# Fitting an antibody to an archaeal MJ1316 domain

The target is an MJ1316 RNA cyclic group end recognition domain-containing protein from the archaeal family Pyrodictiaceae, possibly just one domain of it. The binding site spans several strands, their neighboring loops and a bit of helix.

Target sequence: MPGRRGEIHEAVARFFHTSSTGYIVIAERGTATGVKRIPRERIARVTRSHLVLEDGTVIPLHRVIAIEDGEGGTIWQRYKSSKDGEREA

Starting antibody Fv: VH: QVQLVQSGAEVKKPGASVKVSCKASGYGFFTYVYSWVRQAPGQGIEWMGWILPVIDKANYAQKVQGRVTMTTDRSTSTAYMDLRSLRSDDTAVYYCARHPPQTIVSRNKKDADNVWGQGTTVTVSS VL: DVVMTQSPLSLPVTLGQPASISCRSSQSLLDSDGDDLLNWFQQRPGQSPRRLIYKASKRASGVPDRFSGSGSGTDFTLKISRVEAEDVGFYYCMQTFVSPWTFGGGTKVEIK

Predicted complex (target, then binder):
Amino acid sequence: MPGRRGEIHEAVARFFHTSSTGYIVIAERGTATGVKRIPRERIARVTRSHLVLEDGTVIPLHRVIAIEDGEGGTIWQRYKSSKDGEREA
Amino acid sequence: QVQLVQSGAEVKKPGASVKVSCKASGYGFFTYVYSWVRQAPGQGIEWMGWILPVIDKANYAQKVQGRVTMTTDRSTSTAYMDLRSLRSDDTAVYYCARHPPQTIVSRNKKDADNVWGQGTTVTVSS
Amino acid sequence: DVVMTQSPLSLPVTLGQPASISCRSSQSLLDSDGDDLLNWFQQRPGQSPRRLIYKASKRASGVPDRFSGSGSGTDFTLKISRVEAEDVGFYYCMQTFVSPWTFGGGTKVEIK
Repeated sequence: MPGRRGEIHEAVARFFHTSSTGYIVIAERGTATGVKRIPRERIARVTRSHLVLEDGTVIPLHRVIAIEDGEGGTIWQRYKSSKDGEREA
Repeated sequence: QVQLVQSGAEVKKPGASVKVSCKASGYGFFTYVYSWVRQAPGQGIEWMGWILPVIDKANYAQKVQGRVTMTTDRSTSTAYMDLRSLRSDDTAVYYCARHPPQTIVSRNKKDADNVWGQGTTVTVSS
Repeated sequence: DVVMTQSPLSLPVTLGQPASISCRSSQSLLDSDGDDLLNWFQQRPGQSPRRLIYKASKRASGVPDRFSGSGSGTDFTLKISRVEAEDVGFYYCMQTFVSPWTFGGGTKVEIK
């Protein structure tokens, strides 16, 4: 599913400005699962095209896969429901 | 608090299939890794695979590749493990477990995210 | 596959005394963030496993501080500073550095 850059930016910016907890899930090839979570507290700012972490690490927004709020709900996701590609009896 | 409740014990004949459910309650579902392991009588723990709904991906142990399908149903917060072409050496207690993907260092010290189901005994006998 | 080797396989212990369990991996478990992706699990008789230690040295929530983990790279140790009766059971190390995730063979802890 397309996560358009404007859509992703708006979701990430809203999360950054309205939530004190939660996580951003990004694509990360070096992990066993192919993803990594970034706690809200590690994010210093959000630009039009990037996350900037407190240690200066810069992560392009196109790597964002999902945003989990502080209550465990998913407030944005790149891919539709897992059932799109699966067959059930 | 997060709990995982598995479906009940199953008795099967060789060649049949079994589908074990694992219902999550409490905090979160979609962004977490659901692993399935099994433990044959008197033996150690064997990993079978994991599923991660947020990227719609599963990864299976070589020993069960081709015989196992792991799925999730987000509307019911339930993970499933379907094991086909059962053999007597598939007799085991099957556990689901939930854990987060790798997380960048955080000052948050909550670690209630690794939770195990109660286990489901599957017996395969003729 | 990453092979996880535990020693000892059986560990008789005296109440109130320290105990130590070793786990060695066939390759480094140190990730690019500087974390060792090594877990320790406890399985009491008749129960599901529960996690004691993650990232080699961090105690999981609700785990008593008499449990500690140490080590890096390929060599890891679980220590119990003062063994209590409730610590009887099996202990497993597990790596989550690369799929397939693998467990050590287990260590049975029992009271002398």

Numbering runs sequentially along each chain. Antibody residues are tagged VH or VL, and untagged residues belong to the target. The structures and outcomes here are all predictions, with no measured affinities behind them.

Initially, VH CDR-H3 lies along target residues V35 to R42, CDR-H1 meets V25 and E68, and the light chain reaches A32, T33 and K36. Each candidate is built from the current lead and compared with it.

## Around the rim and under CDR-H1

The first candidate is VH R107I, at a CDR-H3 arginine with no steady target contact. It is likely a setback. The isoleucine rests against R42, but VH S106 loses P39 and VL W101 loses T33, so the new contact may come at the expense of the wider fit.

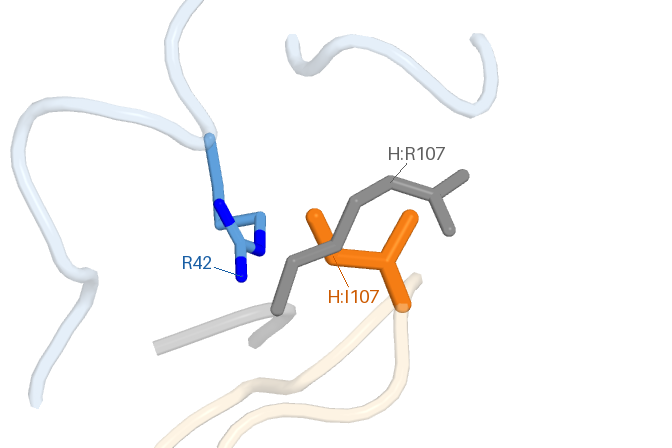
VH R107I beside target R42, with the old binder laid onto the new pose (old side chain gray, new one orange, target residues blue). The close-ups each come from a single predicted structure, whose polar contacts are dashed; the text goes by what most predictions agree on, which may be fewer bonds.

VH F30A removes a ring that sits against T74 and Q77. As a result, predicted affinity decreases. Alanine only grazes T74, and is presumably too short to cover this surface.

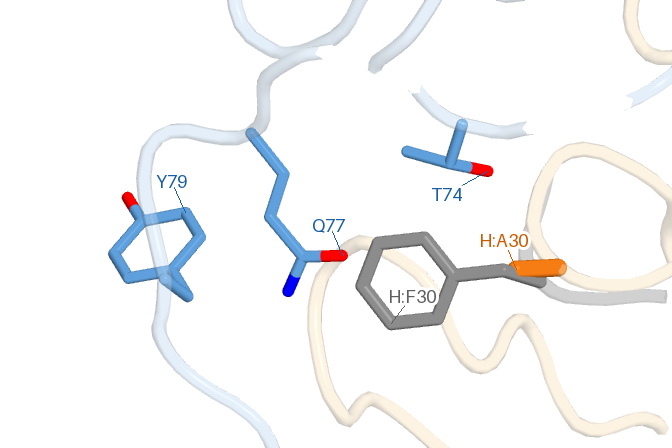
VH F30A with target T74, Q77 and Y79.

Next, VH T31V is paired with VH D56E. The threonine contacts V25 and hydrogen-bonds to E68, while the aspartate just brushes S82. Relative to the lead, the pair seems to strongly disfavor complex formation. Valine touches V25 and E68 but has no hydroxyl to offer, the glutamate hardly reaches Y79, and several CDR-H3 contacts disappear. The missing hydroxyl is a plausible cause, though the two mutations cannot be separated.

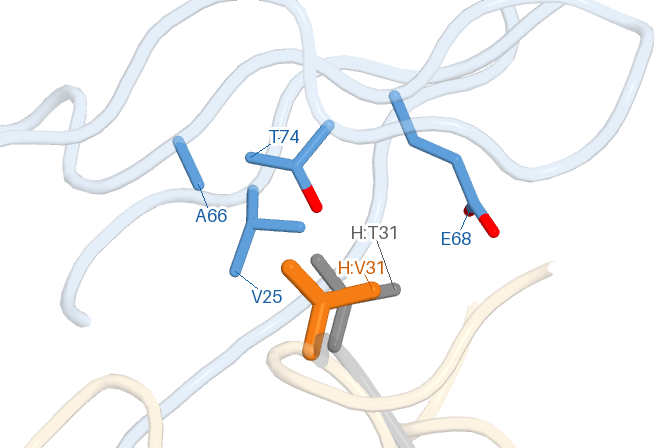
VH T31V with target V25, A66, E68 and T74.

VL F97V shrinks a CDR-L3 residue that only skims A32. Think of it as a neutral change for predicted binding. Valine is just as peripheral, suggesting the ring adds little. A salt bridge appears between VH D73 and K83 without evident benefit, and the starting design remains the lead.

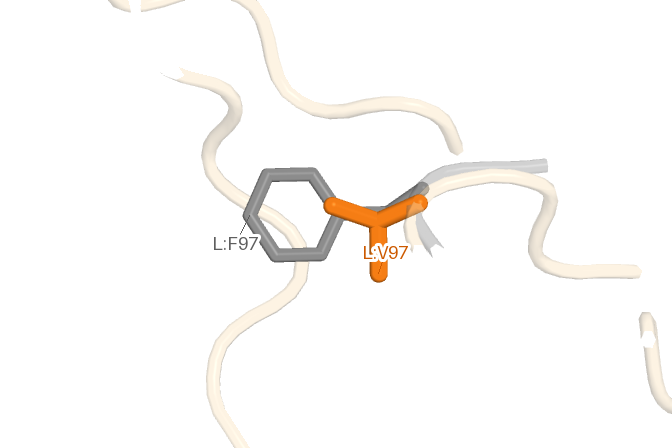
VL F97V, with no target residue near enough to draw.

## The heavy-chain loops over the strands

VH I55L and VH P101L alter two residues resting on V35, the first also touching I65 and the second R37. The combination is likely a setback. The leucines add contacts with Y79 and V25, respectively, but VH T31 loses V25 and VH Y32 loses its hydrogen bonds to R37 and E68. CDR-H1 finds new backbone bonds to E68, so it may be getting nudged out of position.

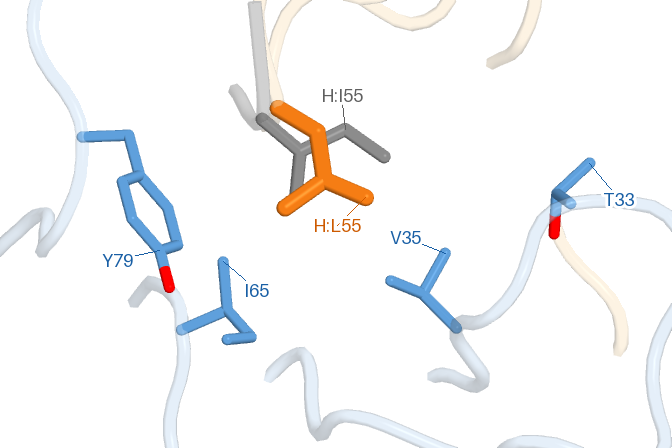
VH I55L with target T33, V35, I65 and Y79.

VH Y27R replaces a tyrosine that hydrogen-bonds to E68 and lies against E71 and G72. Modelled affinity falls. Arginine forms a salt bridge with D69 and touches G73, while VH F30 leaves T74 and VH Y32 loses both hydrogen bonds. Despite its acidity, this loop may be better served by an aromatic ring than by a flexible positive charge.

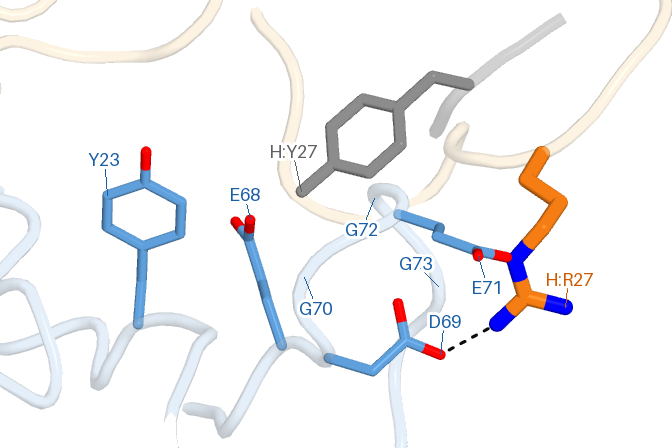
VH Y27R beside the target stretch from E68 to G73.

VH V33H changes a valine in marginal contact with T33. It seems to disfavor complex formation heavily, and the model cannot place the antibody with confidence. A larger polar ring might disturb the neighboring loops, but there are no reliable contacts to confirm that.

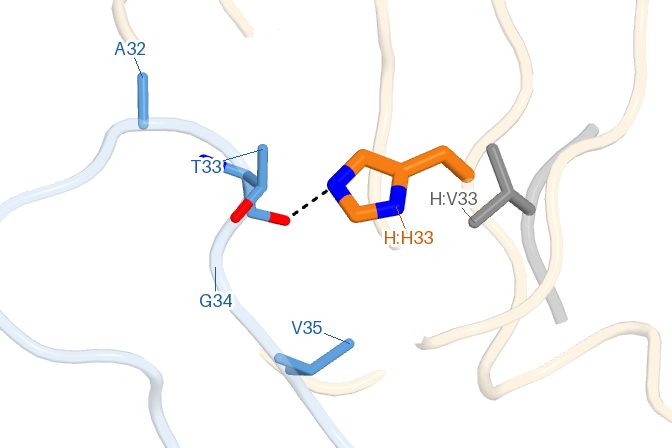
VH V33H near target A32, T33, G34 and V35.

VH D56Q removes the charge from the aspartate that brushes S82. Expect a neutral effect on binding. Glutamine reaches Y79 and S81, but these edge contacts apparently count for little, and the lead is unchanged.

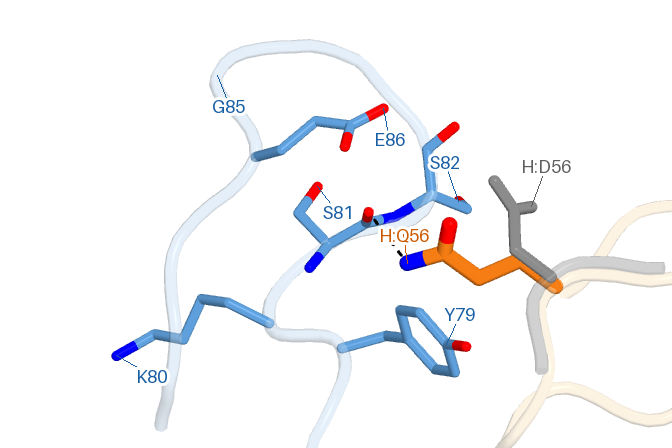
VH D56Q near target Y79, K80, S81 and S82.

The next candidate combines VH Y27S, at the tyrosine against E68, E71 and G72, with VH T103N. That threonine contacts Y23, R37 and P39 and hydrogen-bonds to R37. Together they are likely a major setback. Serine keeps only E71, and asparagine scarcely meets R37. Two well-connected positions lose most of their contacts at once, so either could be responsible.

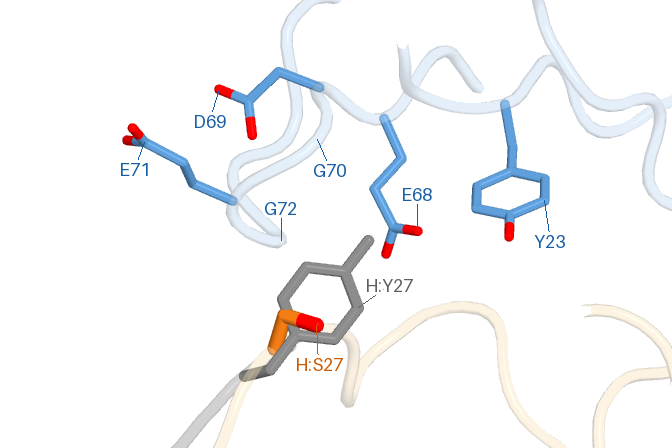
VH Y27S with target Y23, E68, E71 and G72.

## CDR-L3 and CDR-H3, from A32 to R42

VL S99N lengthens a serine that barely reaches A32. As a result, predicted affinity increases, and this candidate becomes the current lead. Asparagine hydrogen-bonds to the backbone of A32, its longer amide side chain probably spanning a gap that serine cannot.

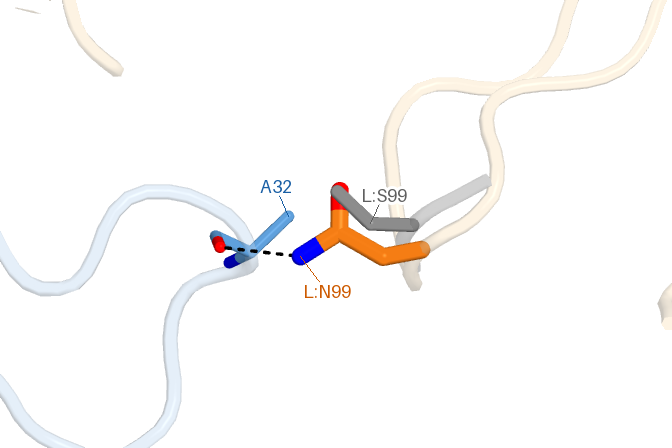
VL S99N beside target A32.

VH Q102E and VH I104L change two residues whose backbones hydrogen-bond with that of R37. The glutamine also touches target T31, and the isoleucine lies against K36, I38 and R42. Relative to the lead, the pair seems to favor complex formation, and both are carried forward.

The new side chains keep the same partners. Elsewhere, VH G28 gains a backbone bond with G72, and VH T31 settles against E68 as VH Y32 lets go of it. Glutamate may suit the positive charge of K36 and R37, or leucine may fit more comfortably, but the contacts single out neither.

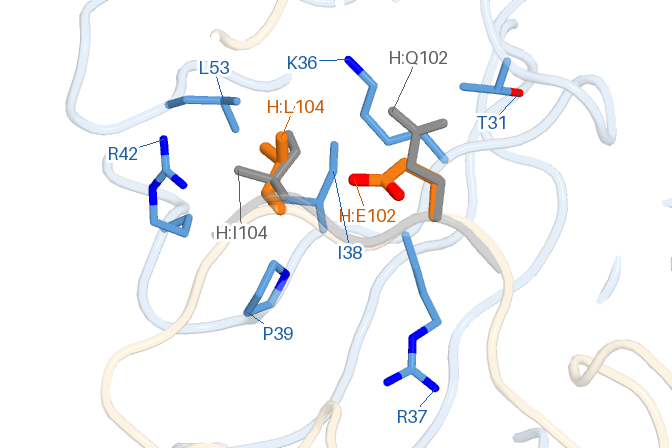
VH Q102E and VH I104L with target T31, K36, R37, I38 and R42.

VH P100L replaces a proline resting on R37, and comes with VL F97Y at the ring skimming A32. Think of the pair as a downgrade to predicted binding. Both positions keep their contacts, though VL W101 loses T33. Proline restricts backbone motion, so its removal could loosen CDR-H3, but the tyrosine may also contribute.

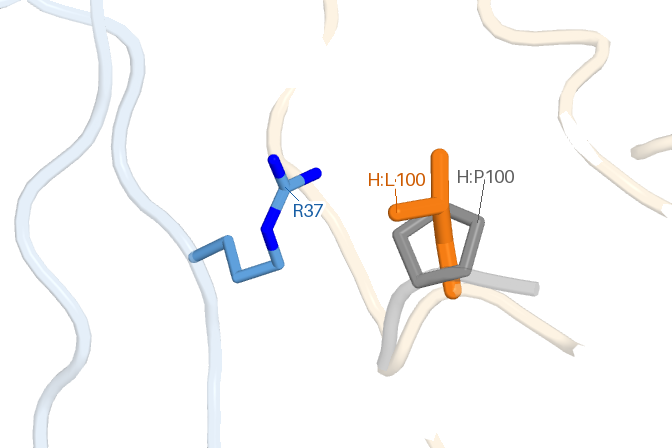
VH P100L against target R37.

## Between V25, R37 and E68

VH T31E changes the threonine that contacts V25 and hydrogen-bonds to E68. It is likely a severe setback, and no trustworthy pose emerges. Glutamate would put a negative charge beside E68 and a hydrophobic valine. Together with the earlier valine-containing candidate, this suggests the position needs a small hydrogen-bond donor.

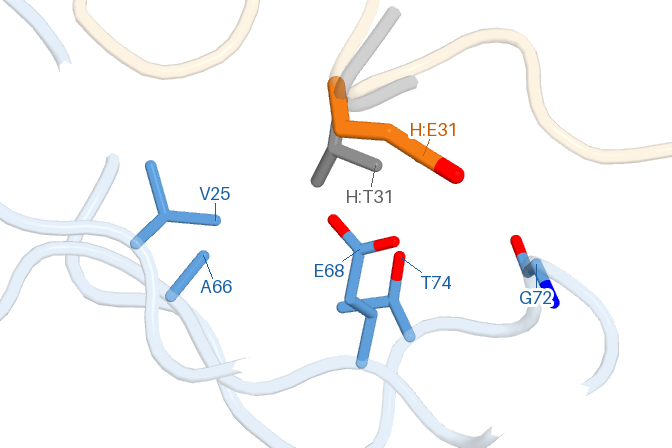
VH T31E near target V25, A66 and E68.

VH P101L now appears alone, replacing the proline against V35 and R37. Computed affinity drops sharply. Leucine again reaches V25, but VH P100 loses R37, VL W101 loses A32, and VH T31 sits less closely against E68. Proline's compact, rigid ring probably helps hold these neighbors in place.

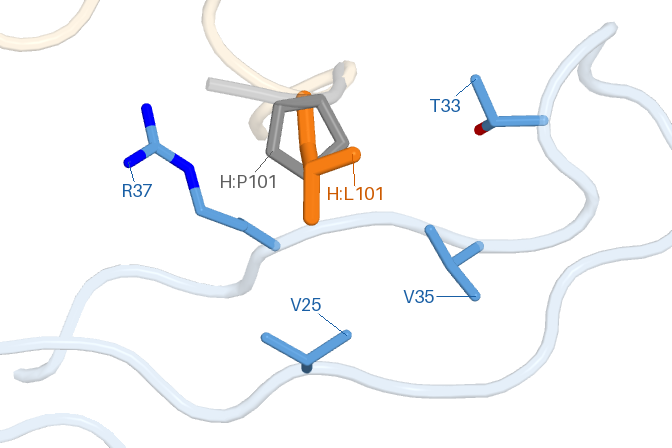
VH P101L with target V25, T33, V35 and R37.

## The A32 loop and the flanks of the site

VL N99S restores serine in place of the asparagine bonded to the A32 backbone. The reversion seems to disfavor complex formation. That bond disappears, and CDR-H1 shifts back toward its earlier contacts. Asparagine thus comes out ahead with either version of CDR-H3, which supports a role for its hydrogen bond.

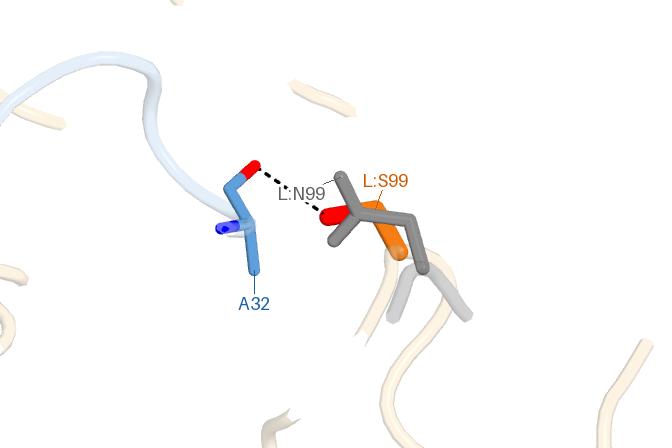
VL N99S beside target A32.

VH K57M and VH K110R replace lysines that lightly touch T33 and Y23, respectively. Think of this as a large downgrade to expected binding. The model finds no dependable pose, leaving both the mechanism and the responsible mutation unknown.

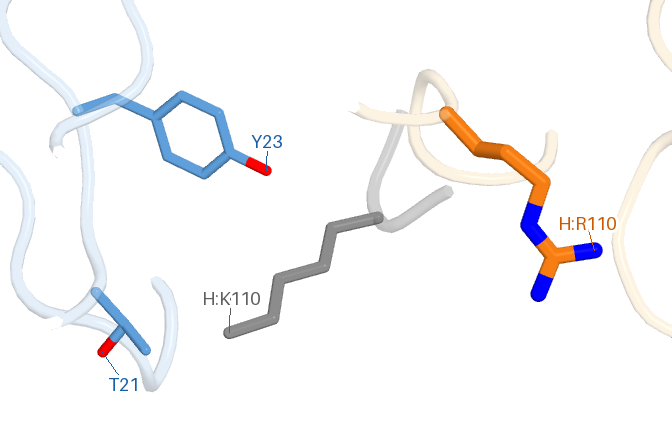
VH K110R near target T21 and Y23, with the variant laid onto the earlier design's pose.

VH V54P comes with VH D111E. The valine grazes I65, A66 and Y79, and the aspartate grazes Y23 and R37. The pair is likely a substantial setback. Proline keeps the same faint contacts and glutamate has no steady partner, while VH P100 loses R37 and VL W101 loses both A32 and T33. Either change might reshape its loop enough to unsettle the interface.

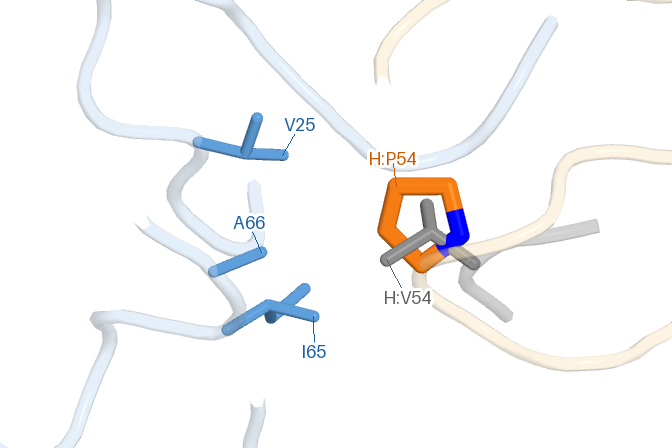
VH V54P near target V25, I65 and A66.

## What this target wants

The best design carries VL S99N, VH Q102E and VH I104L. It is predicted to bind better than the start, with a confidently modelled interface.

Final sequence: VH: QVQLVQSGAEVKKPGASVKVSCKASGYGFFTYVYSWVRQAPGQGIEWMGWILPVIDKANYAQKVQGRVTMTTDRSTSTAYMDLRSLRSDDTAVYYCARHPPETLVSRNKKDADNVWGQGTTVTVSS VL: DVVMTQSPLSLPVTLGQPASISCRSSQSLLDSDGDDLLNWFQQRPGQSPRRLIYKASKRASGVPDRFSGSGSGTDFTLKISRVEAEDVGFYYCMQTFVNPWTFGGGTKVEIK

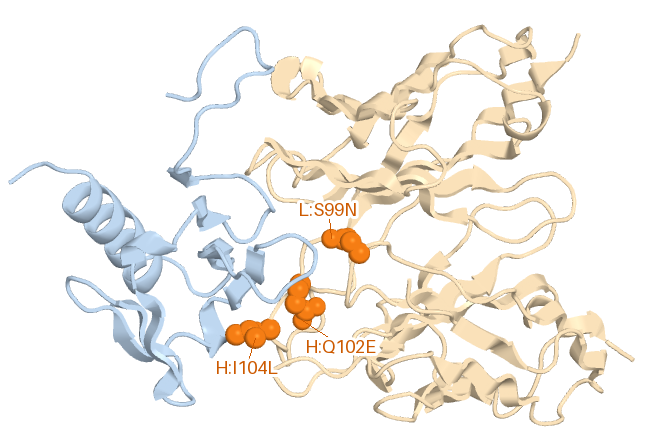
The final complex, with the target pale blue, the binder pale orange and the changed side chains as orange spheres.

The predictions favor a CDR-H3 that pairs backbone to backbone with R37. That means keeping the rigid proline at VH 101, and probably the proline at VH 100 and threonine at VH 103. Glutamate at VH 102 and leucine at VH 104 are favored as a pair.

In CDR-H1, they favor aromatic rings at VH 27 and VH 30, with a small hydroxyl-bearing side chain at VH 31 facing E68. On the light chain, VL 99 does better with an amide that reaches the A32 backbone, while VL W101 stays against A32 and T33.

The changes to avoid are a negative charge beside E68, histidine at VH 33 and leucine at VH 101. VH D56Q and VL F97V appear tolerated, but other lightly touching positions may matter for loop shape. In these models, a new contact is worth little if it displaces those already holding the interface together.